Designing a nanobody against a Mycobacteriales helix-turn-helix transcriptional regulator

The site on this helix-turn-helix transcriptional regulator from Mycobacteriales posed a problem of mixed chemistry. Its helices and loops offered alanines and glycines with little side chain to grip, a few larger aliphatic groups, and charges of both signs. A binder had to cover the nonpolar surface while satisfying the polar groups around it.

Target sequence: MPSGSRTIGRAHAHMVDRIRTEMAMVEINQSRLAQLSGVPETTLSKILNSQSVLDVEQAGAIAGAFGLELWELIVPGHAISRSQRRKRERATQRTTAQ

Starting nanobody: QVQLAESGGGLVQPGGSLRLSCSASGGTSGIIRMGWYRQAPGKQRELVASILMGVYVSTNYADSVKGRFTISRDNVEKRVYLEMNNLKPEDTAVYYCNAITIRDDYWGQGTQVTVSS

Folding the sequences together gives this model.
Amino acid sequence: MPSGSRTIGRAHAHMVDRIRTEMAMVEINQSRLAQLSGVPETTLSKILNSQSVLDVEQAGAIAGAFGLELWELIVPGHAISRSQRRKRERATQRTTAQ
Amino acid sequence: QVQLAESGGGLVQPGGSLRLSCSASGGTSGIIRMGWYRQAPGKQRELVASILMGVYVSTNYADSVKGRFTISRDNVEKRVYLEMNNLKPEDTAVYYCNAITIRDDYWGQGTQVTVSS
Repeated sequence: MPSGSRTIGRAHAHMVDRIRTEMAMVEINQSRLAQLSGVPETTLSKILNSQSVLDVEQAGAIAGAFGLELWELIVPGHAISRSQRRKRERATQRTTAQ
Repeated sequence: QVQLAESGGGLVQPGGSLRLSCSASGGTSGIIRMGWYRQAPGKQRELVASILMGVYVSTNYADSVKGRFTISRDNVEKRVYLEMNNLKPEDTAVYYCNAITIRDDYWGQGTQVTVSS
């Protein structure tokens, strides 16, 4: 990519923060996220260090690795994924039913 | 514990086609990504194609197979397929089904694909 042709701003910073938060919650490192998402580890490292932009396909793949929809990475402050809520609800229902 | 069963390998002439199938059983709800790797004699195992198994569909292909191979999935049956077209002798290898969860990797026993005139 030509240097200086793109500006990494608040949306990127939000998505990186969200990705790092999800990695900590599920206790995986960058190498594992690369395997799960299919994004090459070197590319993922650059994205997480704000040295490369995150395109929509990469964002979708990373969201999928966490069981999130793409919009849940993009929208600031809209943190709780429906997929995670459904997983929690199913776990609660299963425990209650037993 | 995830168990993987491959099928569909065999002997085919150059330019021919094969379809590989892989079924996952056991604790499959945690599978995030499935795919195919291959290993030729004397070479390292390499990715051929993989696909996300969640809500978002995303595929990856090795450069050497792009345009010739297509990965697809059946999320209800927890199966993946590899359609291999325009096969070449260099595609000869043992093909392994792979499934990964957050923390664990699972592998099938492999199916031989041989492309020979």

All structures and binding outcomes here came from prediction, not measurement. Residues are numbered sequentially along each chain, without an antibody numbering scheme.

In the starting model, CDR1 lay against target Leu36, Ser37 and Ala65, CDR2 covered the target helix from Glu57 to Gly64, and CDR3 reached from target Val26 to Leu36. Each round made replacements in the parent sequence, meaning the best design up to that point.

1. For L52V/Y56S, the predicted binding verdict was strongly unfavorable. Binder Leu52 had rested on target Ala61 and Gly64, while binder Tyr56 covered target Gly60 and Ala61 and hydrogen-bonded to Glu57. The variant could not be placed reliably, perhaps because the shorter side chains fell short of this helix.

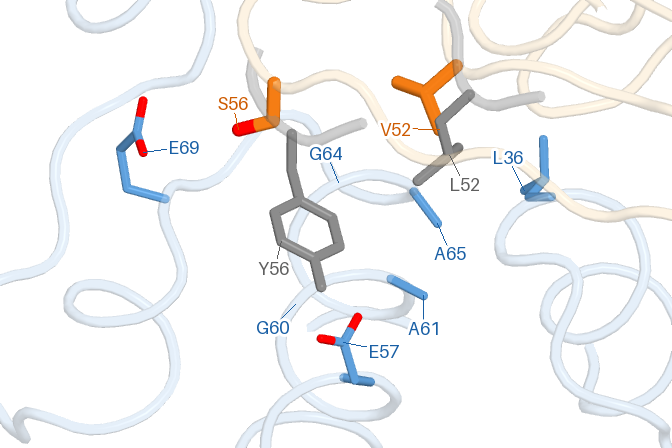
L52V/Y56S near target Glu57, Ala61 and Gly64, with old side chains gray, new ones orange and target residues blue. Here and below, any dashes link polar atoms that lie close in one sampled model; the text goes by what most predictions agree on, which may be fewer bonds.

2. R33E/R103G was predicted to make the nanobody bind far worse. Binder Arg33 had hydrogen-bonded to the target backbone at Leu36 and Ser37, and binder Arg103 had engaged target Val26 through its backbone and Glu27 through a salt bridge. Neither new side chain can donate hydrogen bonds, which may explain why no convincing complex emerged.

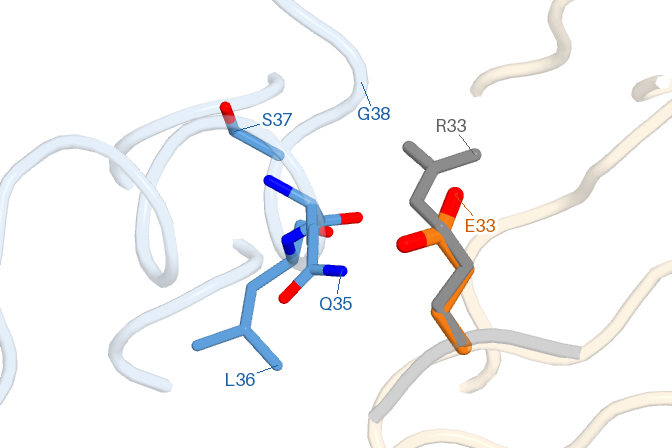
R33E, superposed on the earlier pose, beside target Leu36 and Ser37.

3. Once S58V/D104E was introduced, the modelled interaction weakened sharply. Binder Ser58 had only grazed target Ala61, and binder Asp104 had bonded to target Arg32 through its own backbone. Those contacts did not explain the loss of a reliable pose.

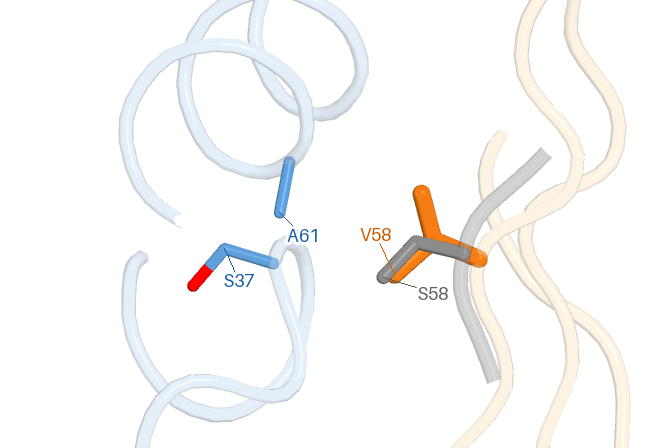
S58V near target Ser37 and Ala61.

4. With R33H/Y56F, the computed verdict on binding was heavily unfavorable, and the pose became uncertain. Histidine probably could not match binder Arg33's reach to the target backbone, and phenylalanine lacked the hydroxyl for bonding to target Glu57. This round could not separate the two effects.

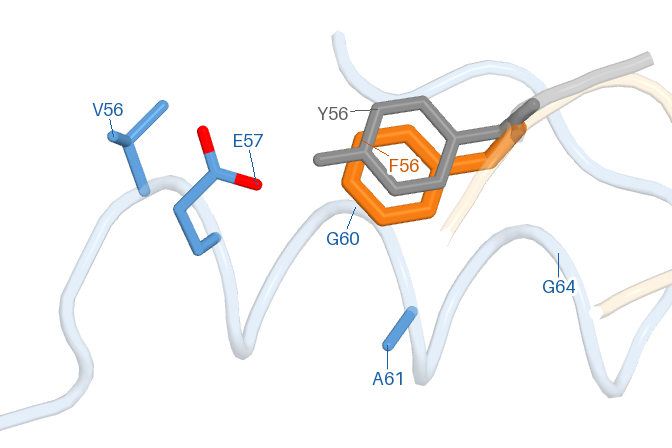
Y56F, superposed on the earlier pose, beside target Glu57, Gly60 and Ala61.

5. L52I/I102L made predicted binding much worse, leaving no dependable placement. Binder Leu52 had fitted against target Ala61 and Gly64, and binder Ile102 against target Val26 and Ile28. Both replacements preserved size and hydrophobicity, suggesting that branching mattered at one position or both.

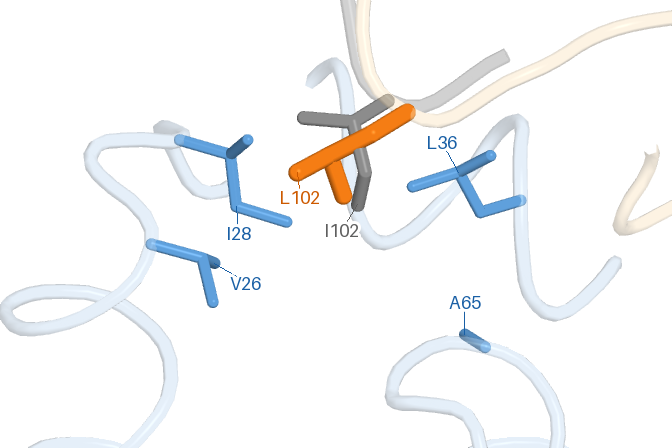
I102L near target Val26 and Ile28.

6. Once L52W went in, the predicted interaction weakened greatly, and no trustworthy pose remained. The indole was probably too bulky for the space leucine had occupied against target Ala61 and Gly64.

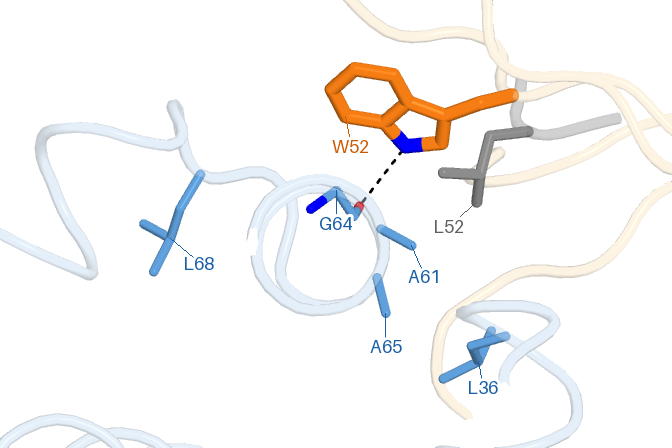
L52W near target Leu36, Ala61 and Gly64.

7. For G54T/Y56F, the predicted binding verdict was favorable. Binder Gly54 had made no consistent contact, whereas Thr54 lay against target Gly64 and hydrogen-bonded to its backbone. Binder Phe56 gave up the hydrogen bond to target Glu57 but packed against that residue and Gly60. Neither replacement could be credited alone, although tolerance of phenylalanine here cast suspicion on R33H in round 4. This variant became the parent sequence.

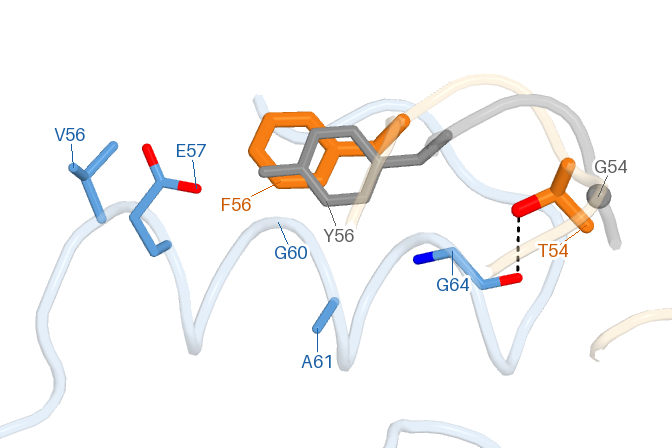
G54T/Y56F near target Glu57, Gly60 and Gly64.

8. I102S was computed to make the nanobody bind far worse. In the parent sequence, Ile102 touched target Val26, Ile28 and Leu36. A small polar serine presumably left that aliphatic patch uncovered, though the variant gave no reliable structure to inspect.

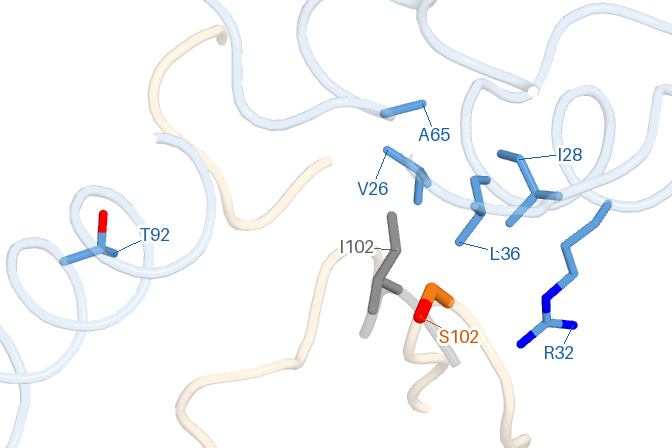
I102S near target Val26, Ile28 and Leu36.

9. With I32Q/L52R introduced, the modelled interaction weakened severely and lost any well-defined pose. Binder Ile32 had covered target Leu36 and Ala65, and binder Leu52 target Ala61 and Gly64. Burying an amide and a charge against such nonpolar surface was probably costly.

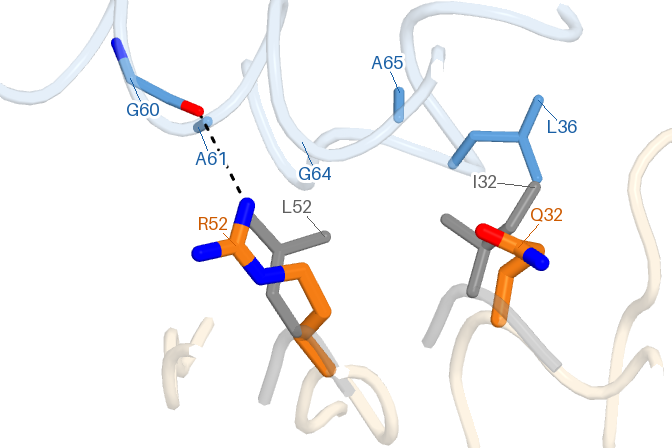
I32Q/L52R near target Leu36, Ala61, Gly64 and Ala65.

10. For I100L, the computed binding verdict was favorable. Leucine contacted target Gln35 and Leu36 just as isoleucine had, so no new partner explained the gain. Moving the branch away from the backbone may have improved the fit. I100L joined G54T/Y56F in the parent sequence.

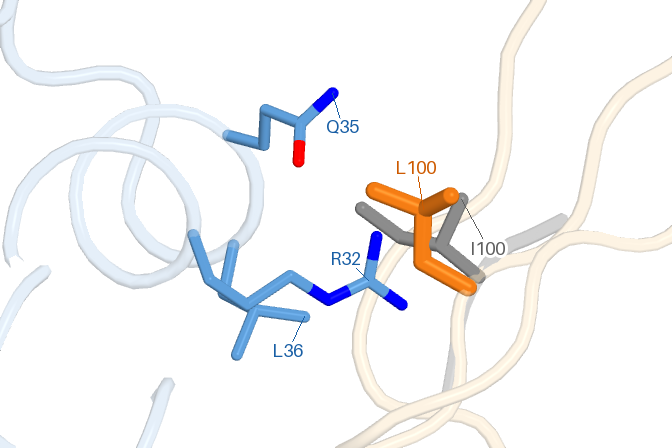
I100L near target Gln35 and Leu36.

11. I102D made predicted binding worse. Binder Asp102 kept its backbone hydrogen bond to target Arg32 and found a salt bridge to target Arg82, but the packing against target Val26 and Ile28 disappeared. The ion pair apparently did not repay the lost hydrophobic contact.

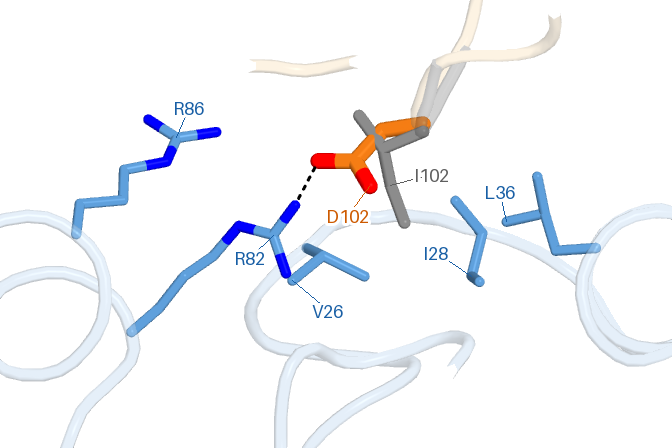
I102D near target Val26, Ile28 and Arg82, with the old binder superposed on the new pose.

12. Once L52F was introduced, the predicted interaction weakened. The ring retained target Ala61 and Gly64 and also reached Leu36 and Ser37, but the nanobody shifted. Binder Ile102 picked up target Leu36, while binder Thr54 lost its hold on target Gly64 and binder Asn60 its packing against target Gly38. Extra bulk seemed to displace useful contacts elsewhere.

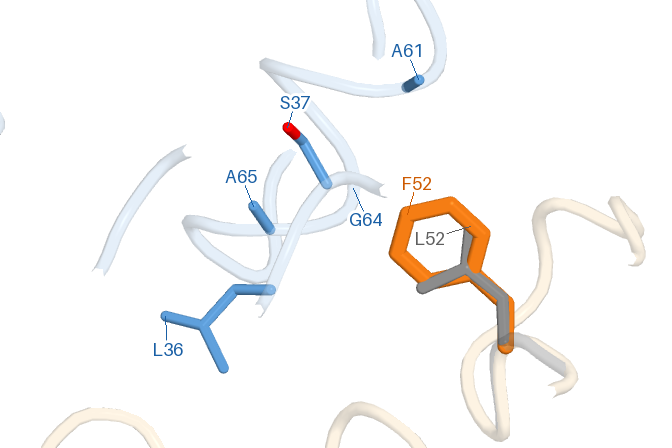
L52F near target Leu36, Ser37, Ala61 and Gly64, with the old binder superposed on the new pose.

13. For L100Q, the modelled binding verdict was unfavorable. Glutamine still touched target Leu36 but no longer Gln35, and binder Arg103 lost its salt bridge to target Glu27. A polar amide appeared to suit this surface less well than leucine's methyl groups.

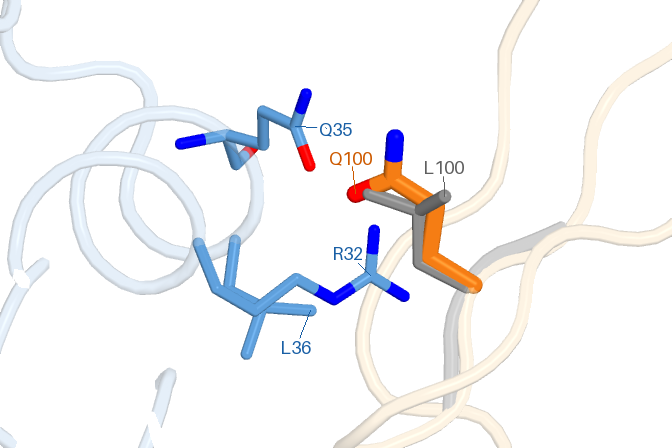
L100Q near target Gln35 and Leu36, with the old binder superposed on the new pose.

14. T54K/L100Y was predicted to make the nanobody bind worse. Lysine stayed against target Gly64 without the hydrogen bond, and tyrosine still contacted target Gln35 and Leu36. Packing was also lost between binder Arg33 and target Leu36, and between binder Leu52 and target Ala61. Either replacement could have been responsible.

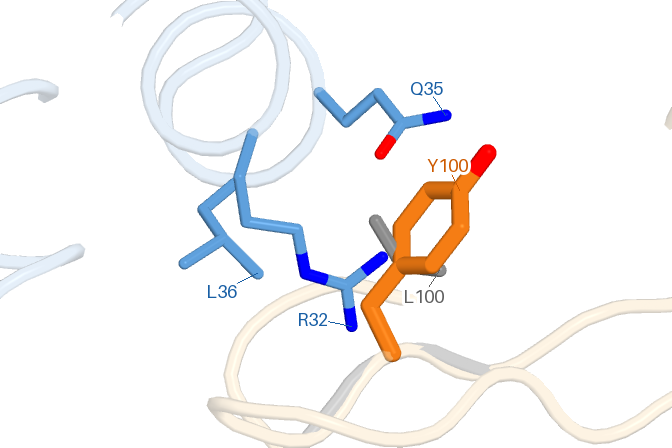
L100Y near target Gln35 and Leu36, with the old binder superposed on the new pose.

15. Once T54I went in, the computed interaction weakened sharply. Isoleucine preserved threonine's beta branch and its contact with target Gly64, but not the hydrogen bond. That implicated the hydroxyl, though it did not explain why the penalty exceeded that of the lysine-containing variant, which also lacked the bond.

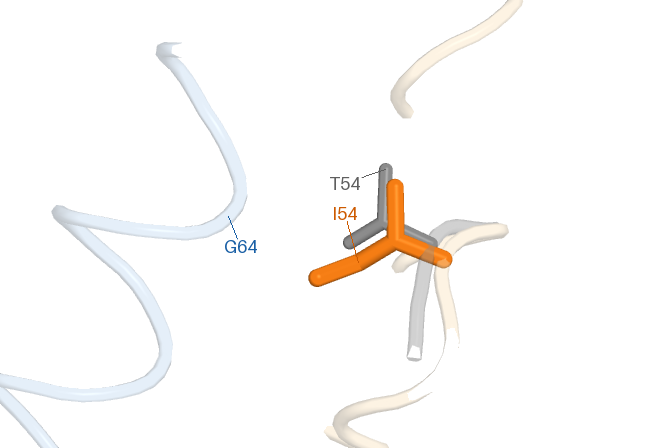
T54I beside target Gly64, with the old binder superposed on the new pose.

16. For T101Y, the predicted binding verdict was neutral. This position bonded to target Arg32 through its own backbone both before and after, which probably explained the tolerance. Binder Arg103 gained contact with target Ile28, while binder Asn60 lost its packing against target Gly38. The parent sequence kept threonine.

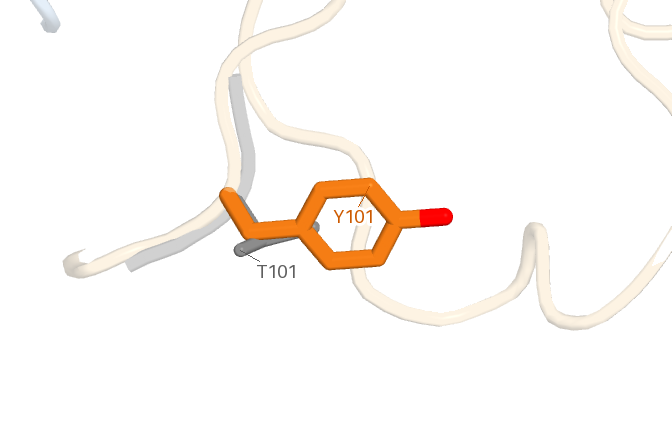
T101Y, with the old binder superposed on the new pose and no target residue near enough to draw.

17. I32L made modelled binding worse. Leucine retained target Leu36 but missed Ala65, and binder Thr54 lost its hydrogen bond to target Gly64. Isoleucine's shape seemed better suited to spanning the two target residues, the reverse of the preference at binder position 100.

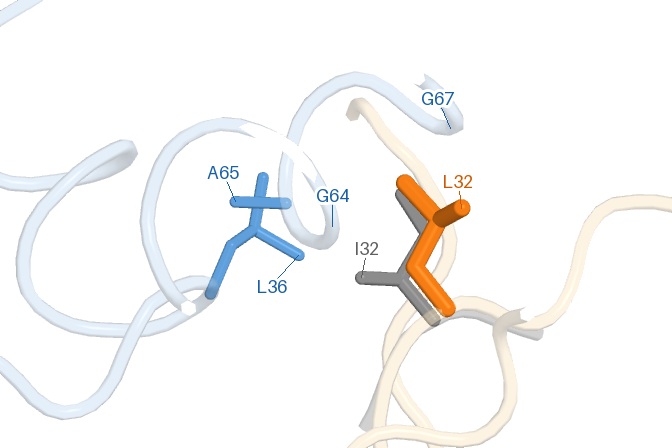
I32L near target Leu36, Gly64 and Ala65.

18. Once L52G/R103N was introduced, the predicted interaction weakened. Glycine gave up the packing against target Ala61 and Gly64, and asparagine only brushed the target loop where arginine had bonded to Val26 and Glu27. Binder Phe56 gained target Leu70, but binder Arg33 lost its bond to target Leu36, and binder Asn60 its packing against target Gly38. Both shortened side chains plausibly contributed.

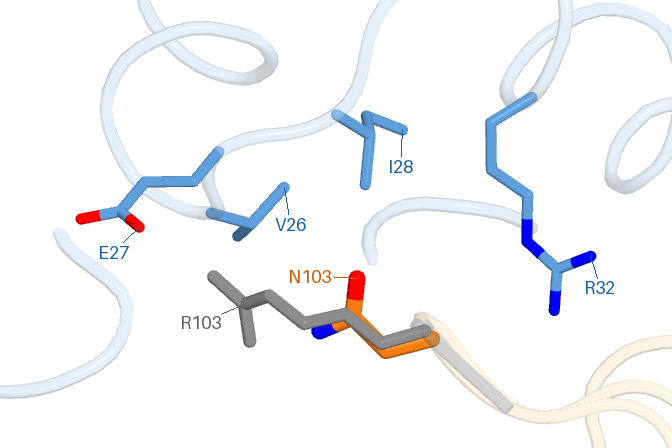
R103N near target Val26, Glu27 and Ile28.

The best design overall carried G54T/Y56F/I100L. It was predicted to bind far better than the starting nanobody, with moderate confidence in the modelled interface.

Final sequence: QVQLAESGGGLVQPGGSLRLSCSASGGTSGIIRMGWYRQAPGKQRELVASILMTVFVSTNYADSVKGRFTISRDNVEKRVYLEMNNLKPEDTAVYYCNALTIRDDYWGQGTQVTVSS

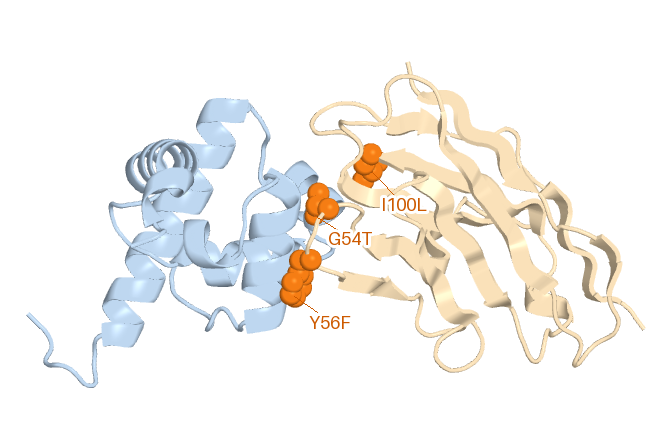
The whole final complex, with the target pale blue, the binder pale orange and the G54T/Y56F/I100L side chains as orange spheres.

The predictions favored closely fitted aliphatic side chains on the binder: Ile32 across target Leu36 and Ala65, Leu52 on target Ala61 and Gly64, Leu100 on target Gln35 and Leu36, and Ile102 on target Val26 and Ile28. At binder position 54 they favored a small hydroxyl-bearing residue that could bond to the backbone of target Gly64, accompanied by an aromatic ring at binder position 56.

The favored design also kept binder Arg33 and Arg103 as long hydrogen-bond donors, although neither was replaced alone. Its CDR3 held target Arg32 through backbone bonds and a salt bridge from binder Asp105, leaving room for a different side chain at binder position 101. The predictions argued against polar or charged groups at the four aliphatic positions, against aromatic bulk at binder position 52, and against treating leucine and isoleucine as interchangeable.